The target is ribosome-binding factor A from Nevskiaceae.

Target sequence: MKEFPRKLRINTQLQRELSELIVSHLTDPRLEGVSITTVDVAGDLRNATIRVSSLGSDAELAQAVTALHGAVPLLRKALGARLRMRYTPQLHFRADTQIRQADRLTQLIRDAVQSDKKHSPDPDAEPDQD

Starting antibody Fv, numbered sequentially along each chain: VH: EVQLVESGGGLVQPKGSLKLSCAASGFNFSGYDMNWVRQAPGKGLEWVARINDKVMDYVTYYADSVKDRFTISRDDSQSMLYLQMNNLKTEDTAMYYCVRRLFGYWGQGTSVTVSS VL: DIQMTQSPASLSASVGETVTITCRASGNISSKLAWFQQKQGKSPQLLVYNANQLFDGVPSRFSGSGSGTQYSLKINSLQPEDFGSYYCQHASKNSFTFGGGTKLEIK

Predicted starting complex, target first:
Amino acid sequence: MKEFPRKLRINTQLQRELSELIVSHLTDPRLEGVSITTVDVAGDLRNATIRVSSLGSDAELAQAVTALHGAVPLLRKALGARLRMRYTPQLHFRADTQIRQADRLTQLIRDAVQSDKKHSPDPDAEPDQD
Amino acid sequence: EVQLVESGGGLVQPKGSLKLSCAASGFNFSGYDMNWVRQAPGKGLEWVARINDKVMDYVTYYADSVKDRFTISRDDSQSMLYLQMNNLKTEDTAMYYCVRRLFGYWGQGTSVTVSS
Amino acid sequence: DIQMTQSPASLSASVGETVTITCRASGNISSKLAWFQQKQGKSPQLLVYNANQLFDGVPSRFSGSGSGTQYSLKINSLQPEDFGSYYCQHASKNSFTFGGGTKLEIK
Repeated sequence: MKEFPRKLRINTQLQRELSELIVSHLTDPRLEGVSITTVDVAGDLRNATIRVSSLGSDAELAQAVTALHGAVPLLRKALGARLRMRYTPQLHFRADTQIRQADRLTQLIRDAVQSDKKHSPDPDAEPDQD
Repeated sequence: EVQLVESGGGLVQPKGSLKLSCAASGFNFSGYDMNWVRQAPGKGLEWVARINDKVMDYVTYYADSVKDRFTISRDDSQSMLYLQMNNLKTEDTAMYYCVRRLFGYWGQGTSVTVSS
Repeated sequence: DIQMTQSPASLSASVGETVTITCRASGNISSKLAWFQQKQGKSPQLLVYNANQLFDGVPSRFSGSGSGTQYSLKINSLQPEDFGSYYCQHASKNSFTFGGGTKLEIK
């Protein structure tokens, strides 16, 4: 049974495709420095939550999320040509705040200390054709 | 699987013309931006041109070194990418690669030699 | 236009060593940077995109890091198949720039 690997593959594919499309298809200056931190597609594959961060202020990040919401129709159209899914999921962009970024850096430092003693590889994920 | 196969390279004299082709398969060609990247013998990689997908109305972009001499085009119905090269110079001598999706998939390249 | 300065231009190392290749941009590129490997006689292969995202099938001994104008590719515990040339690349909507390359040779 590969239901969990399929969701993980779709999340990974969406993150790659959206990261590329933001660079290649969007010109809004509010998107400067924006990167996707997580993608979580719903179990029915009809909705995806995309969390984004930037090096700017929380106010600048909020403006970037607004710009991304305005770009959803364009992004979904471009995704539809790239994905082999029956439905192109609706895109819900959310800010990944500075506090979460600080907590993530702290956790990466703790994980690096732990990995000096014991290391586990990340789970593999690869795109799957829908 | 994604495949990109370039053709049309060869030996040409300065100020001559050559048209390169790239046959694409294994993906929905019309959904992706396409690029040409070149590599002179023993040198690094140099981006040449890009053409956007159908959603972005096939807008084209060129490196300054080739602007007004080269024309990128595509035929989505045949999954073909083209590079028309005019007024060729010796510095255009290179292996030319067809590239999809932020340089994640590359063809094998086709060799162009511009020599008198 | 953004210029990419890659160093070192060449590097000799033994199997099992750890190496680091660096790339400096002439302006802030906001982690929009990729790393490619090119073996002799072959076309380039993507290793890392968005500065630190490993591409499918790339071994975990490769890692990318950096932000702003300075970026690095680290290769832990070199394997015989890792020798070749490495390029960084920045892409924006209007601009594509490669670093000058690093030739990684077996010592």

All structures here are computed, so every effect on binding is a prediction, not a measurement.

## Heavy-chain 50

Q: What does heavy-chain Arg50→Tyr do in CDR-H2?

A: Predicted affinity is much lower. Arg50 only grazes target Ser24, yet with tyrosine the antibody has no reliable pose. That slight contact doesn't explain the result.

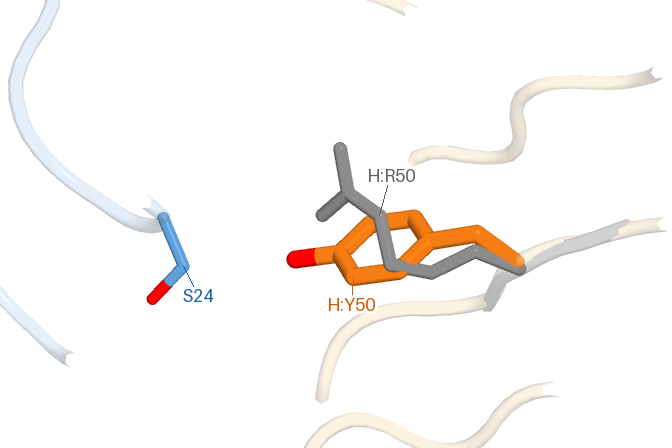
Heavy-chain Arg50→Tyr, overlaid on the earlier pose near Ser24, with the old side chain gray, the new orange and target residues blue. Dashes in these pictures mark polar contacts in a single prediction; some don't hold up in repeat predictions, and the text doesn't count them.

## Heavy-chain 55

Q: How does heavy-chain Val55→Ala fare in the same loop?

A: It ranks far lower. Valine rests against the target's helical Lys77 and Ala78, while the alanine candidate cannot be placed with confidence. Losing two methyl groups may remove packing that steadies the loop.

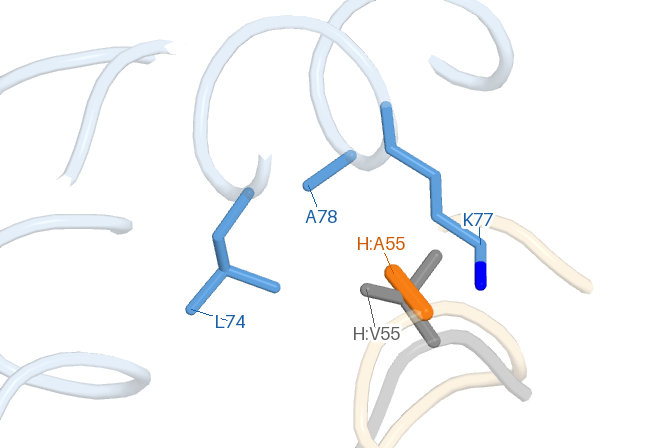
Heavy-chain Val55→Ala beside target Leu74, Lys77 and Ala78.

## Heavy-chain 102

Q: What about heavy-chain Leu102→Pro in CDR-H3?

A: It is predicted to be beneficial and becomes the incumbent. Leucine packs against target Glu20 and hydrogen-bonds to it through the backbone. Proline, lacking a backbone NH, leans on target Arg16 instead, and heavy-chain Asp33 ends up near the like-charged Glu20. These contacts offer no obvious gain, so proline may work by stiffening the loop.

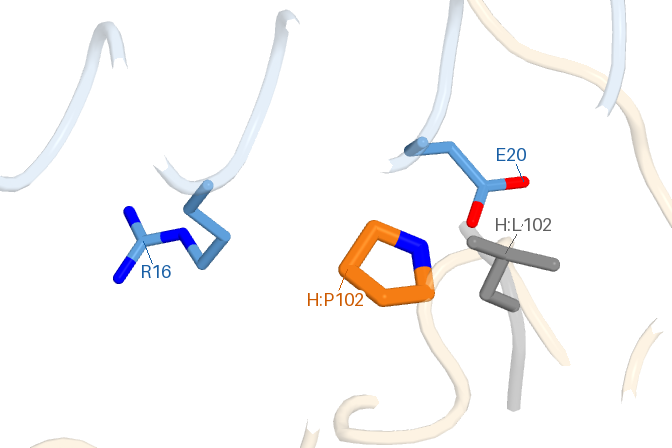
Heavy-chain Leu102→Pro with target Arg16 and Glu20.

## Heavy-chain 56

Q: How does heavy-chain Met56→Phe in CDR-H2 compare?

A: Predicted affinity is higher, and the mutation is kept. Methionine touches target His25 and Leu74. Phenylalanine also reaches Leu21 and Ala78, apparently covering this largely hydrophobic patch more fully. Heavy-chain Asp33 takes over from Asp53 in hydrogen-bonding to His25, and heavy-chain Tyr32 settles against target Glu17.

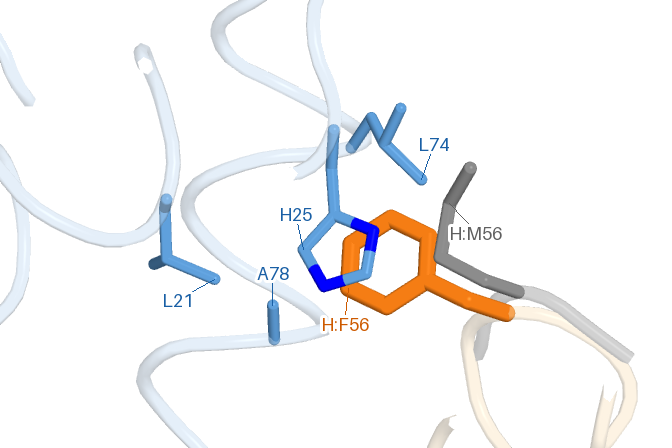
Heavy-chain Met56→Phe among target Leu21, His25, Leu74 and Ala78.

## Heavy-chain 56 and 101

Q: What happens with heavy-chain Phe56→Met plus Arg101→Phe?

A: The pair is expected to hurt badly. Methionine gives up target Leu21 and Ala78. In CDR-H3, Arg101 forms a salt bridge with target Glu20 and a hydrogen bond with Ser24, whereas phenylalanine finds no lasting partner. The pose shifts, and light-chain Phe55 leaves target Arg16. Undoing the earlier gain at 56 probably accounts for some of the drop.

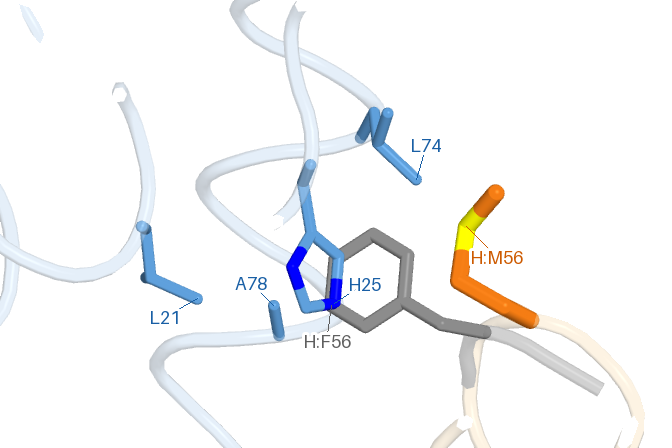
Heavy-chain Phe56→Met with target Leu21, His25, Leu74 and Ala78.

## Heavy-chain 50 and 103

Q: How do heavy-chain Arg50→Lys and Phe103→Leu perform together?

A: They are predicted to be neutral, so the incumbent stays. Lysine keeps the positive charge and, like arginine, only brushes target Ser24. Leucine in CDR-H3 retains phenylalanine's contact with target Arg16 but loses Glu17, as does heavy-chain Tyr32's packing. These conservative changes seem tolerable as a pair.

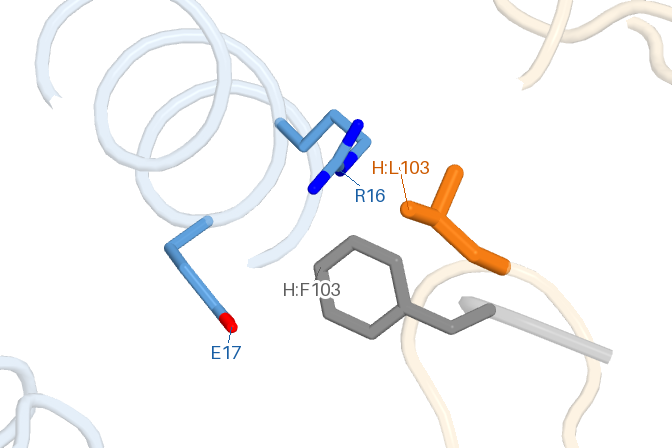
Heavy-chain Phe103→Leu beside target Arg16 and Glu17.

## Heavy-chain 28 and 101

Q: What comes of heavy-chain Asn28→Lys with Arg101→Thr?

A: This candidate ranks higher and becomes the incumbent. In CDR-H1, asparagine hydrogen-bonds to the backbone of target Ala81. The longer lysine bonds to the backbone of Gly80 and Leu83 and lies along Ala81, Arg82 and Arg84. Its charge may suit the exposed carbonyls at this helix end. Thr101 gives up arginine's salt bridge and simply packs against target Glu20. Neither mutation is tested alone, so the gain belongs to the pair.

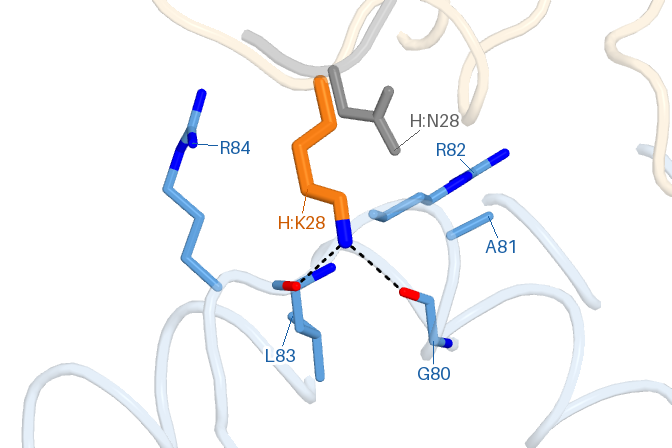
Heavy-chain Asn28→Lys along target Gly80 through Arg84.

## Light-chain 56

Q: Does light-chain Asp56→Asn in CDR-L2 matter?

A: Predicted affinity is about the same, and aspartate stays. Its salt bridge to target Arg16 dwindles to a glancing contact with asparagine. The charge pair seems to contribute little, perhaps because water competes for both partners.

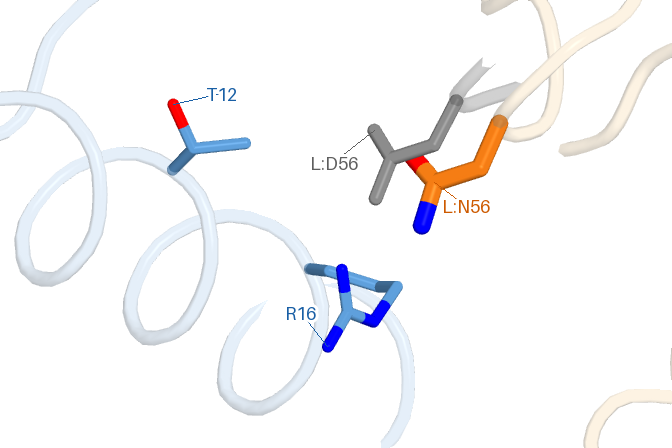
Light-chain Asp56→Asn near target Thr12 and Arg16.

## Heavy-chain 53

Q: And heavy-chain Asp53→Glu in CDR-H2?

A: It ranks level with the incumbent and is not kept. Aspartate scarcely reaches target Arg82, while the longer glutamate forms a salt bridge with it. The cost of ordering flexible, hydrated side chains may cancel the attraction.

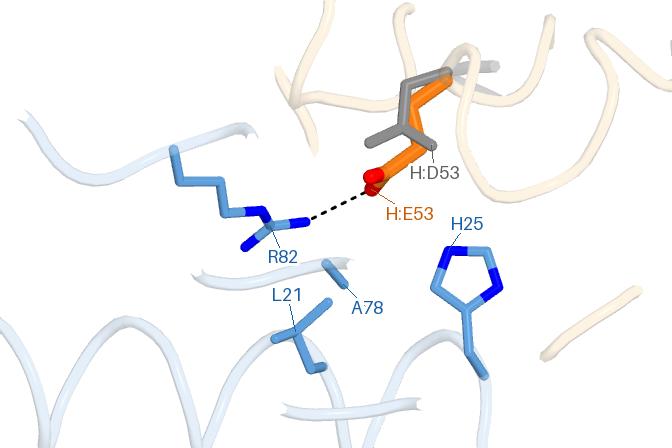
Heavy-chain Asp53→Glu with target Leu21, His25, Ala78 and Arg82.

## Heavy-chain 31 and 33

Q: How does CDR-H1 respond to heavy-chain Gly31→Lys and Asp33→Gln?

A: The combination is predicted to be strongly deleterious. Gly31 makes a backbone hydrogen bond to target Arg82, and Asp33 bonds to His25 while sitting near Glu20. Although glutamine removes that clash of charges, no dependable pose emerges. Lysine might crowd or repel Arg82, but either mutation could be responsible.

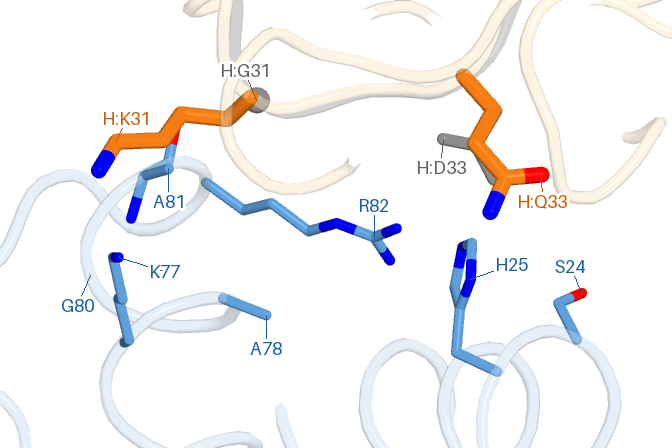
Heavy-chain Gly31→Lys and Asp33→Gln, overlaid on the earlier pose near target Ser24, His25 and Arg82.

## A hydroxyl at heavy-chain 56

Q: What does heavy-chain Phe56→Tyr do?

A: Predicted affinity falls sharply. Tyrosine still touches target His25 and Leu74 and hydrogen-bonds to the His25 backbone, but it loses Leu21 and Ala78. Light-chain Lys32 gains a bond to the backbone of target Leu26, while heavy-chain Asp33 loses its bond to His25. Accommodating the hydroxyl likely draws the ring away from the hydrophobic patch.

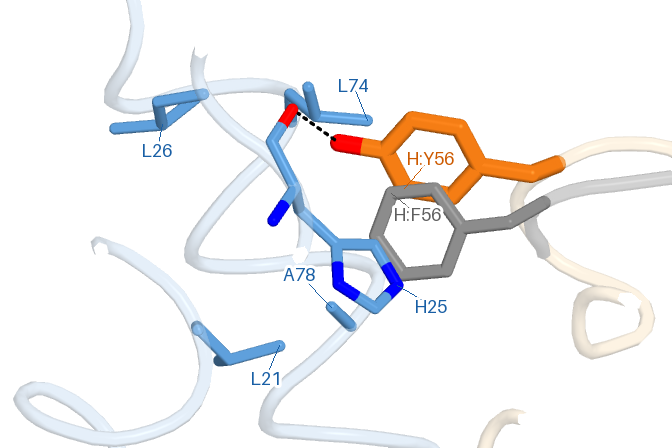
Heavy-chain Phe56→Tyr with target Leu21, His25, Leu26, Leu74 and Ala78.

## Heavy-chain 32 and light-chain 93

Q: How do heavy-chain Tyr32→Asp and light-chain Lys93→His fare?

A: Together they rank far lower. Tyr32 hydrogen-bonds to target Glu17 and packs against both it and Arg82, whereas aspartate only skims Arg82. Heavy-chain Lys28 also loses Arg82 and Arg84. In CDR-L3, histidine keeps the contact with target Thr27 and adds a backbone bond to Val23. New contacts elsewhere, including a salt bridge from heavy-chain Asp33 to Arg82, don't compensate. The missing ring is a plausible but unproven cause.

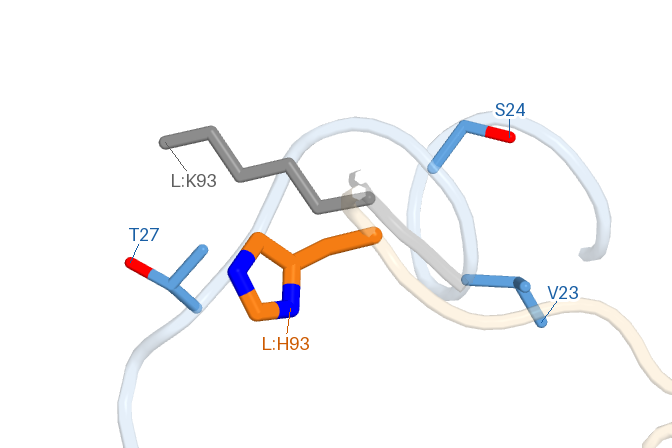
Light-chain Lys93→His beside target Val23, Ser24 and Thr27.

## A smaller residue at heavy-chain 56

Q: What is the effect of heavy-chain Phe56→Thr?

A: It is expected to hurt considerably. Of phenylalanine's partners, threonine keeps only target His25. The pose moves, separating heavy-chain Lys28 from target Arg84 and light-chain Lys32 from target Val23. A short polar side chain probably cannot span the patch.

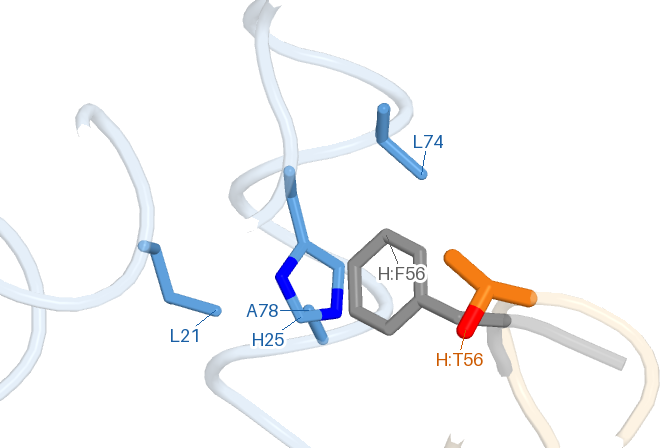
Heavy-chain Phe56→Thr among target Leu21, His25, Leu74 and Ala78.

## Heavy-chain 55 and light-chain 91

Q: What about heavy-chain Val55→Ile with light-chain Ala91→Tyr?

A: Predicted affinity is lower, so the incumbent stands. Isoleucine meets target Lys77 and Ala78 just as valine does. In CDR-L3, tyrosine packs against target Val23, which alanine hardly reaches, but light-chain Lys93 loses target Thr27. Extra bulk at either position may disturb the fit.

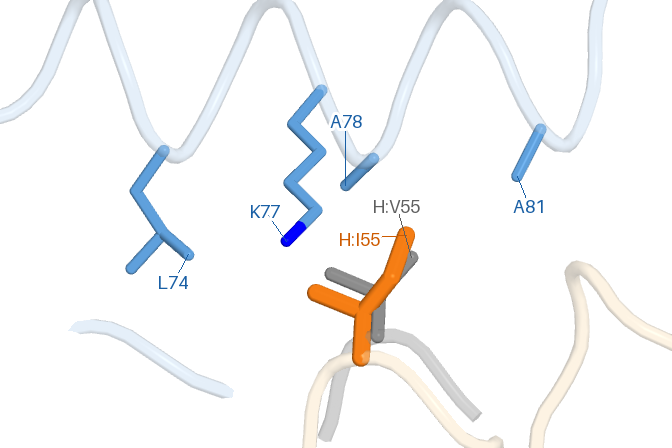
Heavy-chain Val55→Ile near target Leu74, Lys77, Ala78 and Ala81.

## What this target wants

The best design carries heavy-chain Asn28→Lys, Met56→Phe, Arg101→Thr and Leu102→Pro. It ranks far above the start, and its predicted interface is moderately confident.

Final sequence: VH: EVQLVESGGGLVQPKGSLKLSCAASGFKFSGYDMNWVRQAPGKGLEWVARINDKVFDYVTYYADSVKDRFTISRDDSQSMLYLQMNNLKTEDTAMYYCVRTPFGYWGQGTSVTVSS VL: DIQMTQSPASLSASVGETVTITCRASGNISSKLAWFQQKQGKSPQLLVYNANQLFDGVPSRFSGSGSGTQYSLKINSLQPEDFGSYYCQHASKNSFTFGGGTKLEIK

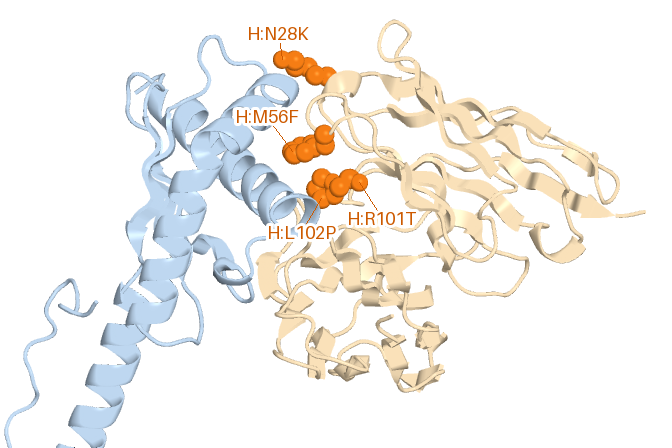
The final complex, with the target pale blue, the antibody pale orange and mutated side chains as orange spheres.

The predictions favor a nonpolar ring at heavy-chain 56, covering target Leu21, His25, Leu74 and Ala78, with heavy-chain Val55 against Lys77 and Ala78. They favor heavy-chain Pro102 and, as a pair, Thr101 and Lys28. In the final model, Thr101 and Pro102 both rest on target Glu20, while Lys28 holds the backbone of Gly80 and Leu83.

Heavy-chain Gly31, Tyr32 and Asp33, which meet target Arg82, Glu17 and His25, look worth preserving, though they are changed only in pairs. The light chain adds contacts with target Arg16, Val23 and Thr27.

The modelled outcomes argue against tyrosine or threonine at heavy-chain 56, alanine at 55 and tyrosine at 50. Adding a salt bridge to target Arg82 or removing one to Arg16 makes little predicted difference, so close packing appears to matter more here than extra charge pairs.